The binder covers a largely helical surface of a bacterial methylated-DNA--[protein]-cysteine S-methyltransferase, a DNA repair enzyme. The patch combines an arginine-bearing loop, a helix presenting a tyrosine and a histidine, a second loop, and hydrophobic side chains near the N-terminus.

Target sequence: MNTFEIIYETVRGIPKGKVATYGQIALLSGNPRLARVVGYALHVNPEPGKIPCHRVVNRFGRVSEAFAFGGKNAQTDLLRNEGVEVSDDGTVDLKRFLWDGK

Starting design, a 94-residue minibinder: LSEAARRRLGREVRRLARRLARARSRRERYEAYKSFGEALLEIFEDGTDEEFDEAIETLRRAFPKAVREAPTEAHKRELARLGRDQIEMLKESR

Backbone model:
Amino acid sequence: MNTFEIIYETVRGIPKGKVATYGQIALLSGNPRLARVVGYALHVNPEPGKIPCHRVVNRFGRVSEAFAFGGKNAQTDLLRNEGVEVSDDGTVDLKRFLWDGK
Amino acid sequence: LSEAARRRLGREVRRLARRLARARSRRERYEAYKSFGEALLEIFEDGTDEEFDEAIETLRRAFPKAVREAPTEAHKRELARLGRDQIEMLKESR
């Protein structure tokens, strides 16, 4: 399984209603070196909607201005439609919404 | 960041641009993106945070050159957006 496929399989594991951070995805993918390319891999996601890249936020809980499938507003809307609270500045409360990785 | 790694980054950006210009399907476009990302991972794999920052800056300089050489306005816009967005996503992975 290539590097990007491992990242995408990990992202598929994020439950609806939860988020993960870029660093968490790298750790769960079994290779911390992947952290440097996780954002890139999500940006070029070949199956948006099937691979739920909108559920990945940065270490502060912030949605991405560069979210490839419609910018931060689209990411925010997708998360809100799944029951994740997103503040007006694009922040998710990780204490409430961070996936436990199981 | 070594001179060889800087030259490789420049080559990979140009290769990405050529492959995107020639791609005839979504699958071919994805393969170009994936190949570029795998090359980045090889260059970044064992580097320090400072070398990673230098590599990002090298990419920031390389994309405008590729944009100028792109064959159509649609390809130029695609590459400019891609360069900006990919650099931002790499920085967010820190």
């Amino acid at each position: 399984m290539n590097t990007f496929e491992i990242i995408y399989e990990t992202v598929r594991g994020i439950p609806k209603g939860k988020v993960a951070t870029y660093g968490q995805i790298a750790l769960l993918s079994g290779n911390p070196r992947l952290a440097r390319v996780v954002g890139y891999a999500l940006h070029v996601n070949p199956e948006p909607g099937k691979i739920p890249c909108h559920r990945v936020v940065n270490r502060f809980g912030r949605v991405s201005e560069a979210f490839a499938f419609g910018g931060k507003n689209a990411q925010t809307d997708l998360l809100r439609n799944e029951g994740v609270e997103v503040s007006d500045d694009g922040t998710v409360d990780l204490k409430r919404f961070l996936w436990d990785g199981k | 960041l070594s001179e060889a790694a800087r030259r490789r980054l420049g080559r990979e950006v140009r290769r990405l641009a050529r492959r995107l210009a020639r791609a005839r399907s979504r699958r071919e476009r994805y393969e170009a993106y994936k190949s570029f990302g795998e090359a980045l991972l090889e260059i970044f794999e064992d580097g320090t945070d400072e070398e990673f920052d230098e590599a990002i800056e090298t990419l920031r300089r390389a994309f405008p050159k590729a944009v100028r050489e792109a064959p159509t306005e649609a390809h130029k816009r695609e590459l400019a957006r891609l360069g900006r967005d990919q650099i931002e996503m790499l920085k967010e992975s820190r």

Nothing here was tested in the laboratory; all structures and effects on binding are model predictions.

At the start, the binder's second helix lies against target Phe4, Leu34, Val37, Tyr40 and Val44. The following loop and third helix meet target Arg36, while the fourth helix reaches target Tyr22, His43, Ser64 and Ala66. Every swap is in the binder, and each variant is made from, and compared with, the running best.

## Positions 30 and 85

Does tyrosine 30 to phenylalanine, with aspartate 85 to proline, help or harm binding? Neither, really, the model predicts, so the starting design stays.

Phe30 still rests against target Tyr8 and Pro46, suggesting the hydroxyl is dispensable. Pro85 only grazes target His43 and Ala66. Elsewhere, some contacts fade while binder Glu92 gains a hydrogen bond to the target's Glu65 backbone.

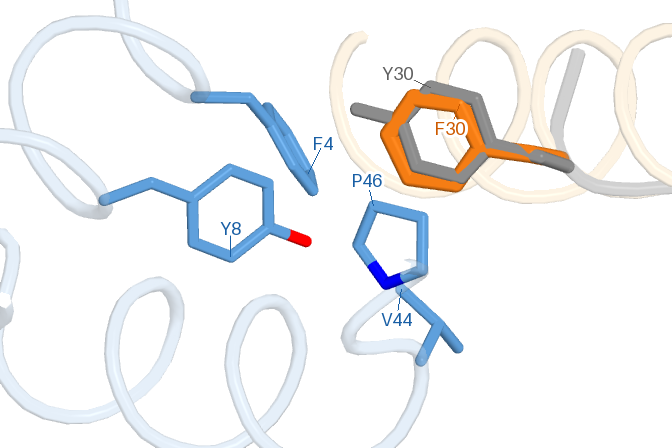
Tyrosine 30 (gray) to phenylalanine (orange), with target Phe4, Tyr8, Val44 and Pro46 in blue. In every panel, a dashed line is a polar contact in that particular model; the discussion ignores those that don't recur across predictions.

## Positions 49 and 52

Is aspartate 49 to isoleucine, with phenylalanine 52 to isoleucine, a gain, a loss or neutral? A predicted loss.

Asp49 formed a salt bridge with target Arg36, and Phe52 lay against the same residue. The variant cannot be placed reliably, but it plausibly suffers from depriving that arginine of a countercharge and an aromatic face.

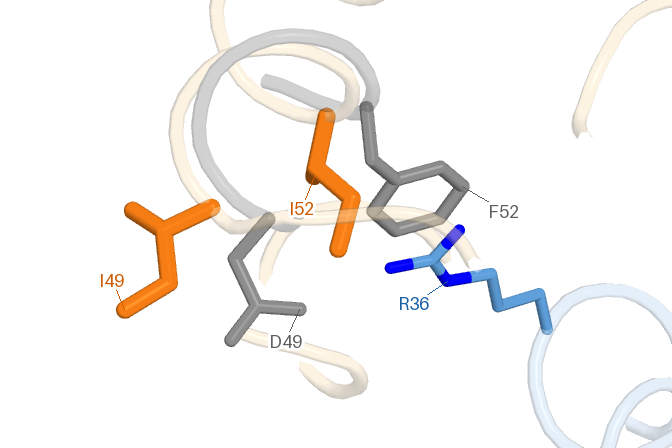
Aspartate 49 and phenylalanine 52 to isoleucine, overlaid on the earlier pose beside target Arg36.

## Positions 89 and 92

How do methionine 89 to alanine and glutamate 92 to aspartate change affinity? They are predicted to raise it, and this becomes the running best.

Met89 touched target Tyr22, Gly39, His43 and Ala66; Ala89 keeps only His43. Asp92 retains the hydrogen bond to target Ser64 and now meets Tyr22. Binder Asp85 and Glu88 ease off target Ala66, but binder Leu90 reaches target Tyr40, and binder Thr48 gains a backbone hydrogen bond to target Arg36. Shorter side chains may let the fourth helix settle better.

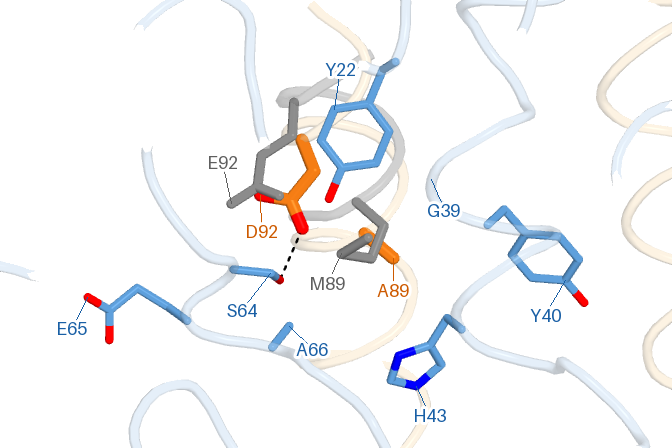
Methionine 89 to alanine and glutamate 92 to aspartate, with target Tyr22, His43 and Ser64.

## Positions 48 and 52

Say we swap threonine 48 to tyrosine and phenylalanine 52 to glutamate: gain, loss or no real change? A large predicted loss.

Glu52 makes a salt bridge with target Arg36, yet Tyr48 loses the backbone bond to it. The binder shifts, and its Tyr33 and Phe44 lose backbone hydrogen bonds to target Tyr40 and Arg36. The new charge pair apparently cannot pay for the disturbed fit.

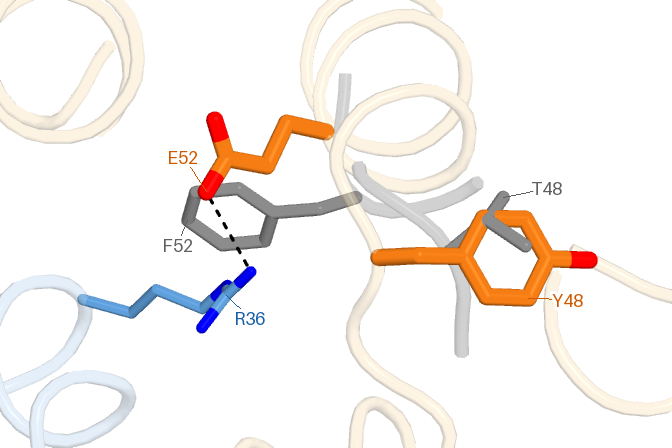
Threonine 48 to tyrosine and phenylalanine 52 to glutamate at target Arg36, with the old binder overlaid on the new pose.

## Positions 85 and 90

Does aspartate 85 to proline, with leucine 90 to proline, help or harm? It harms predicted binding greatly, leaving no trustworthy pose.

The old residues lay against target His43 and Tyr40, respectively. Proline lacks the amide hydrogen that helices rely on, so the pair may distort the fourth helix. Pro85 was tolerated earlier, which casts suspicion on Pro90 or the combination.

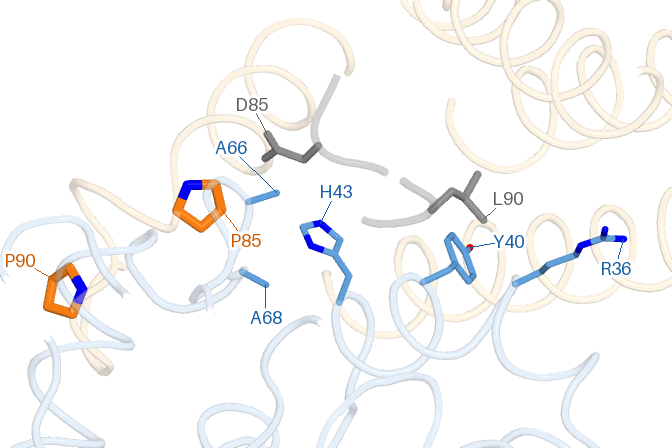
Aspartate 85 and leucine 90 to proline, overlaid on the earlier pose near target Tyr40, His43 and Ala66.

## Positions 30 and 92

Would you call tyrosine 30 to methionine, with aspartate 92 to tyrosine, a gain, a loss or neutral? A large loss, according to the model.

No dependable complex emerges, so only the old contacts can guide us. Methionine removes the ring that met target Tyr8 and Pro46, while tyrosine may be too bulky where Asp92 fitted against target Tyr22 and Ser64.

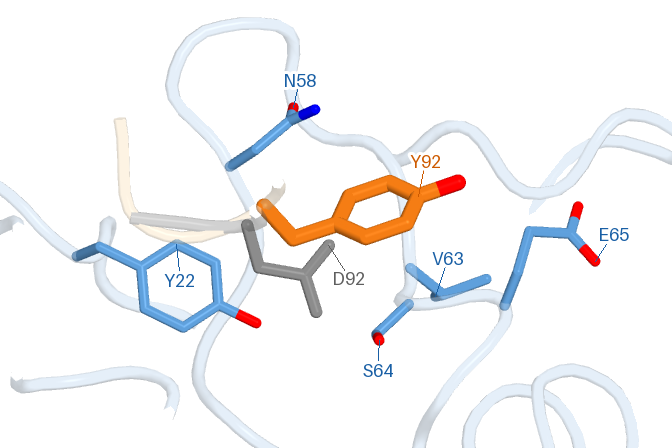
Aspartate 92 to tyrosine, with target Tyr22, Asn58 and Ser64.

## Positions 44 and 52

What do phenylalanine 44 to asparagine and phenylalanine 52 to tyrosine do to affinity? They are expected to lower it sharply.

Both rings lay against target Arg36, and Phe44 also bonded to it through the backbone. The new arrangement is uncertain, but removing one ring and making the other more polar may spoil the arginine's seat.

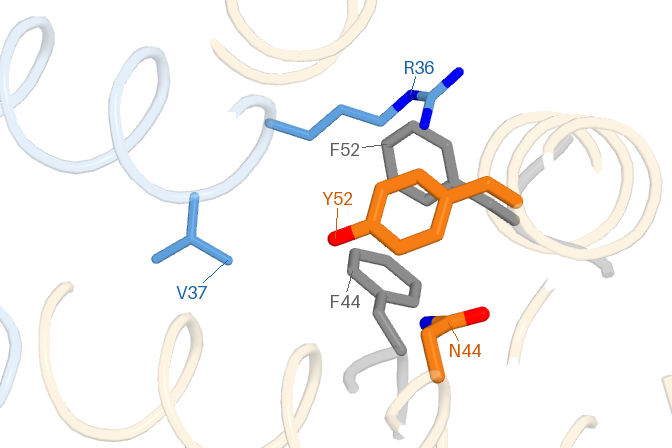
Phenylalanine 44 to asparagine and phenylalanine 52 to tyrosine, with target Arg36 and Val37.

## Positions 30 and 92 again

Suppose we swap tyrosine 30 to glutamine and aspartate 92 to threonine: does binding gain, lose or hold? It loses heavily in the prediction, with no convincing placement.

Glutamine offers target Tyr8 and Pro46 no ring, and branched, uncharged threonine may not reproduce aspartate's hydrogen bond to target Ser64. Either swap could be responsible.

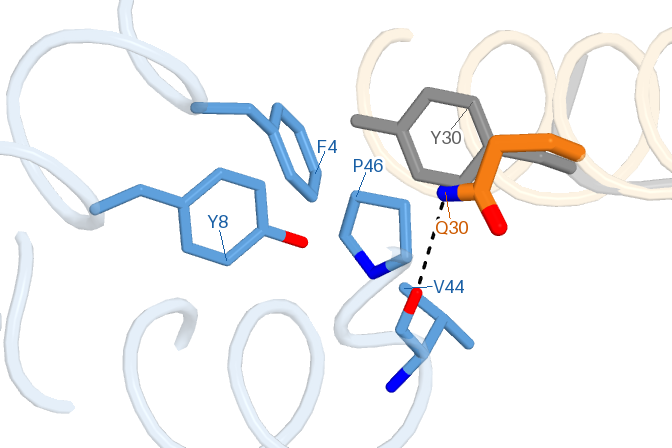
Tyrosine 30 to glutamine, with target Phe4, Tyr8, Val44 and Pro46.

## Positions 16 and 33

Do leucine 16 to methionine and tyrosine 33 to phenylalanine help or harm? They help, the model predicts, and both are carried forward.

Met16 brushes target Tyr40, where leucine made no lasting contact. Phe33 keeps tyrosine's backbone hydrogen bond to target Tyr40 and its packing against Val44. Such similar contacts do not explain the gain.

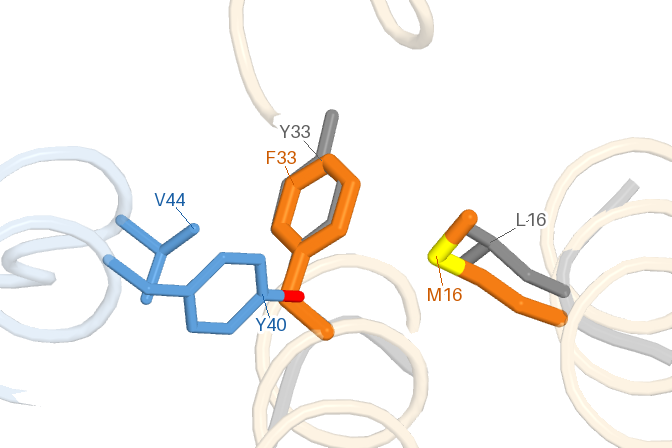
Leucine 16 to methionine and tyrosine 33 to phenylalanine, with target Tyr40 and Val44.

## Positions 36 and 93

Is phenylalanine 36 to tryptophan, with serine 93 to lysine, a gain, a loss or neutral? A computed loss.

Trp36 stays against target Tyr40. Ser93 hydrogen-bonded to the backbone of target Ala35 and Gly39, whereas Lys93 lies against target Tyr22 instead. The binder shifts, and its Phe44 loses hold of target Arg36. Lysine is plausibly too long for serine's niche, though the larger ring at 36 may contribute.

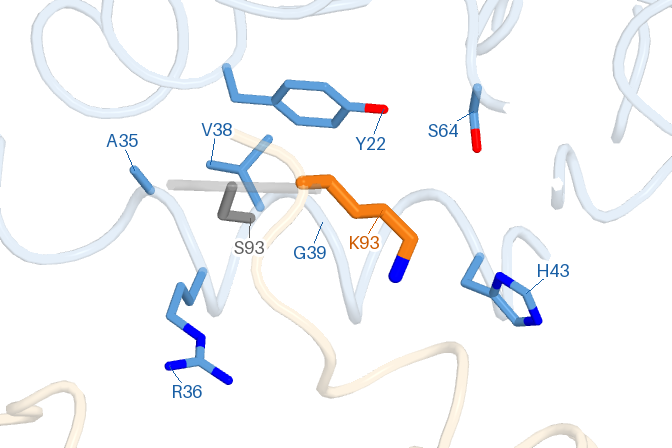
Serine 93 to lysine, with target Tyr22, Ala35, Arg36 and Gly39.

## Positions 52 and 85

How do phenylalanine 52 to tyrosine and aspartate 85 to histidine change affinity? They are predicted to lower it.

Tyr52 still lies against target Arg36 and adds a hydrogen bond to its backbone. His85 remains against target His43, and binder Glu45 gains a backbone bond to target Arg33. The contacts leave this loss unexplained, a reminder that added hydrogen bonds guarantee nothing.

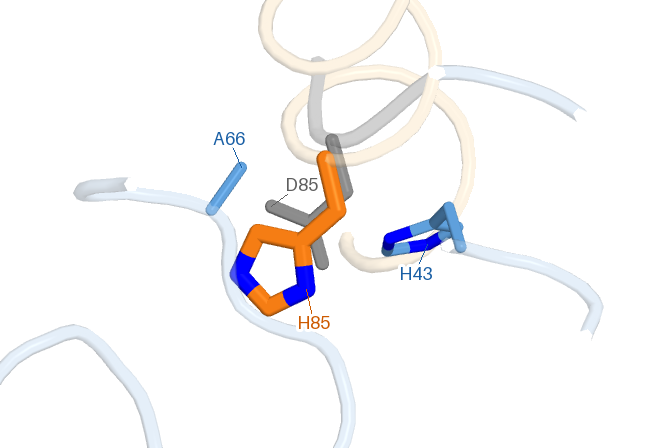
Aspartate 85 to histidine, with target His43 and Ala66.

## Positions 47 and 88

Say we introduce glycine 47 to methionine and glutamate 88 to isoleucine: gain, loss or no real change? A predicted gain, making this the running best.

Met47 preserves the backbone hydrogen bond to target Arg36. Ile88 sits against target Ala66, which glutamate only skimmed, and a hydrophobic partner plausibly suits that methyl group. Binder Arg26 also bonds to the target's Pro46 backbone, and binder Phe44 reaches target Val37, although binder Leu41 leaves target Thr3. Neither swap can claim the credit alone.

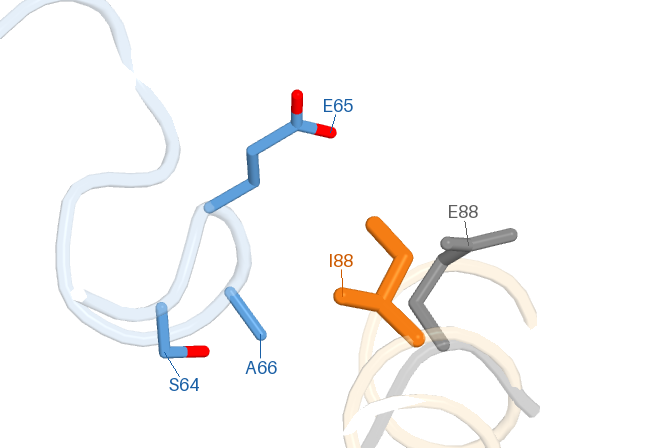
Glutamate 88 to isoleucine, with target Ser64, Glu65 and Ala66.

## Positions 85 and 94

Does aspartate 85 to leucine, with arginine 94 to alanine, help or harm? Neither, by the model's estimate, so the running best stands.

Leu85 meets target His43 and Ala66 as aspartate did, and binder residue 94 hardly reaches target Arg59 either way. Hydrogen bonds from binder Arg26 and Phe44 disappear without evident cost.

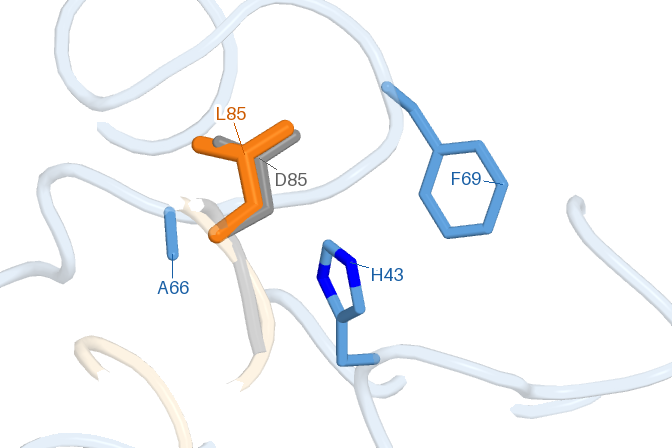
Aspartate 85 to leucine, with target His43, Ala66 and Phe69.

## Positions 82 and 94

Would you class leucine 82 to glutamate, with arginine 94 to alanine, as gain, loss or neutral? Neutral in the prediction, and neither is kept.

Leu82 had no stable target contact, while Glu82 hydrogen-bonds to target His43. That bond may merely replace bonds to water. Ala94, like arginine, only grazes target Arg59.

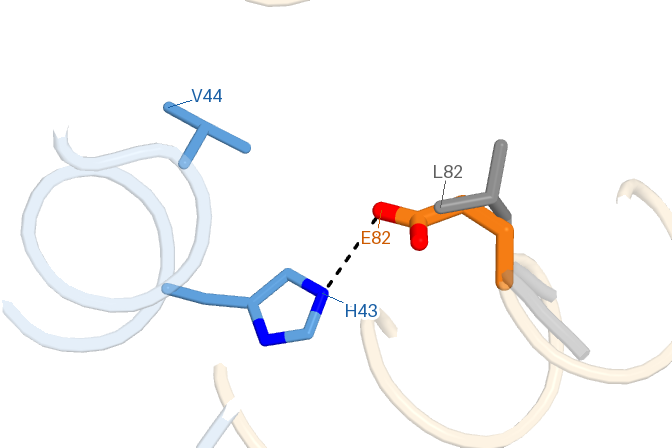
Leucine 82 to glutamate, with target His43 and Val44.

## Positions 41 and 88

How does affinity respond to leucine 41 to isoleucine and isoleucine 88 to tyrosine? It is expected to stay about the same, and the running best remains.

Ile41 keeps target Leu34 and Val37 and adds Arg33, while Tyr88 still covers target Ala66. Both swaps preserve nonpolar packing, which may matter more here than exact shape.

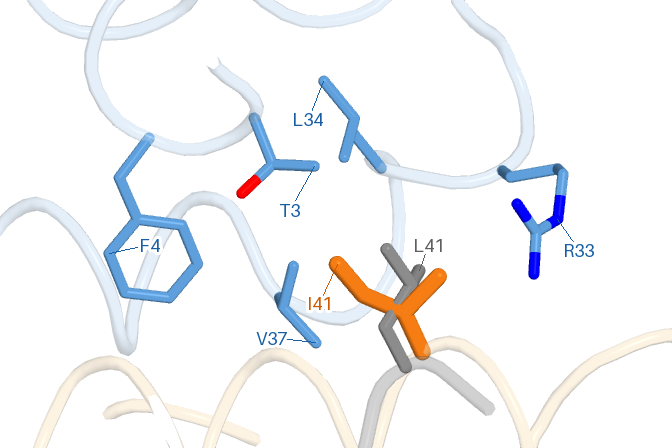
Leucine 41 to isoleucine, with target Arg33, Leu34 and Val37.

## Positions 48 and 92

Suppose we swap threonine 48 to serine and aspartate 92 to glutamate: gain, loss or no real change? No real change is predicted, so neither carries forward.

Ser48, like threonine, only brushes target Arg36. Glu92 keeps target Tyr22 and the Ser64 hydrogen bond, adding one to the Glu65 backbone. Either acid seems to serve, hinting that Ala89 mattered more in the earlier pairing with Asp92.

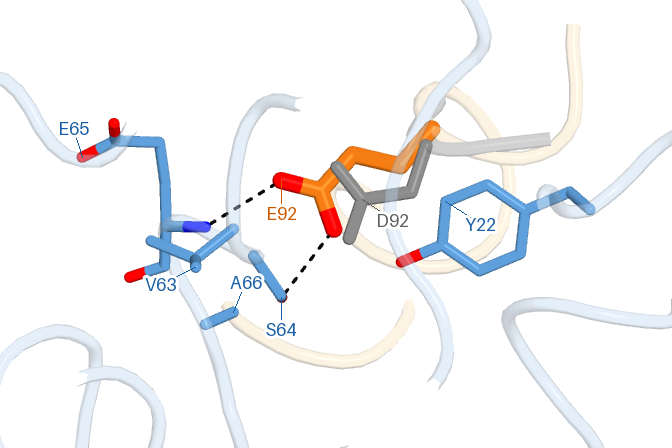
Aspartate 92 to glutamate, with target Tyr22, Ser64 and Glu65.

## Positions 38 and 85

Do glutamate 38 to threonine and aspartate 85 to methionine help or harm? Neither, as modelled, and both are set aside.

Binder residue 38 trades a glancing contact with target Asn2 for one with Phe4. Met85 keeps target His43 and Ala66, again suggesting that this spot needs no negative charge.

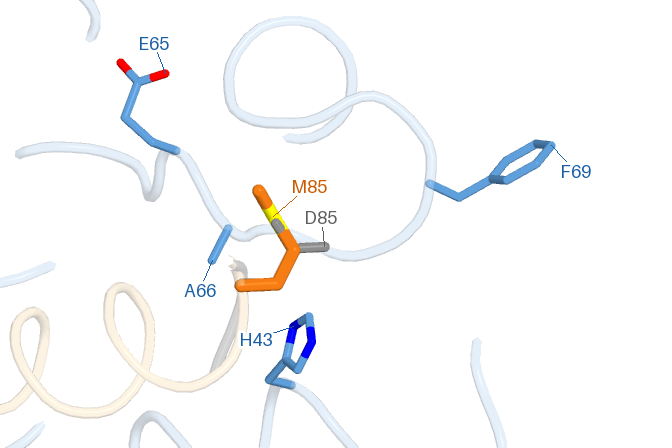
Aspartate 85 to methionine, with target His43, Ala66 and Phe69.

## Positions 33 and 41

Is phenylalanine 33 to tyrosine, with leucine 41 to aspartate, a gain, a loss or neutral? A predicted loss.

Tyr33 keeps the same contacts with target Tyr40 and Val44. Asp41 retains target Val37 but loses Leu34, and a short, charged side chain probably suits that hydrophobic patch poorly. Restoring Tyr33 also undoes half of an earlier favorable pair, so it may share the blame.

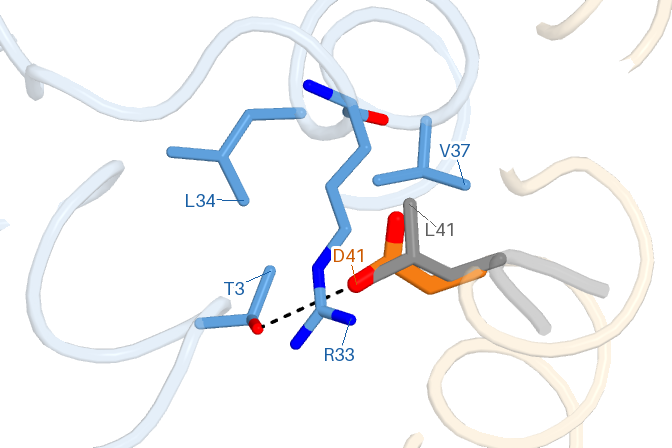
Leucine 41 to aspartate, with target Leu34 and Val37.

## What this target wants

The best design overall is the variant that added glycine 47 to methionine and glutamate 88 to isoleucine. It also carries methionine 89 to alanine, glutamate 92 to aspartate, leucine 16 to methionine and tyrosine 33 to phenylalanine. It is predicted to bind far better than the start, with a confidently modelled interface.

Final sequence: LSEAARRRLGREVRRMARRLARARSRRERYEAFKSFGEALLEIFEDMTDEEFDEAIETLRRAFPKAVREAPTEAHKRELARLGRDQIIALKDSR

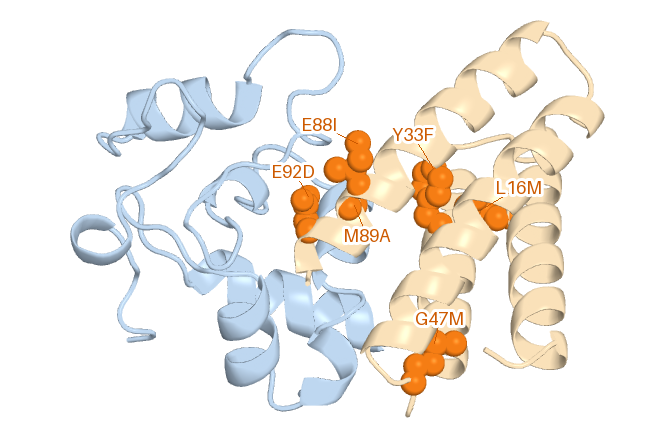
The final complex, with the target pale blue, the binder pale orange and side chains that differ from the start as orange spheres.

Because the swaps came in pairs, advice on single positions is inference. The predictions favor surrounding target Arg36 with binder Phe44, Phe52 and acidic Asp49, supported by backbone hydrogen bonds. Along the binder's second helix, they favor an aromatic ring at 30 against target Pro46, phenylalanines at 33 and 36 by target Val44 and Tyr40, and leucine or isoleucine at 41 against target Leu34 and Val37.

On the binder's fourth helix, they favor isoleucine or tyrosine at 88 over target Ala66, small alanine at 89 against target His43, leucine at 90 on target Tyr40, either acid at 92 for target Ser64, and serine at 93 for the target's Ala35 and Gly39 backbone. Binder positions 38, 82, 85 and 94 look more forgiving, though histidine at 85 was part of a losing pair.

The predictions argue against replacing the rings around target Arg36, even with side chains that add a polar bond. They also caution against losing the binder's ring at 30 along with its acid at 92, and against aspartate at 41, proline at 90 or a long side chain at 93.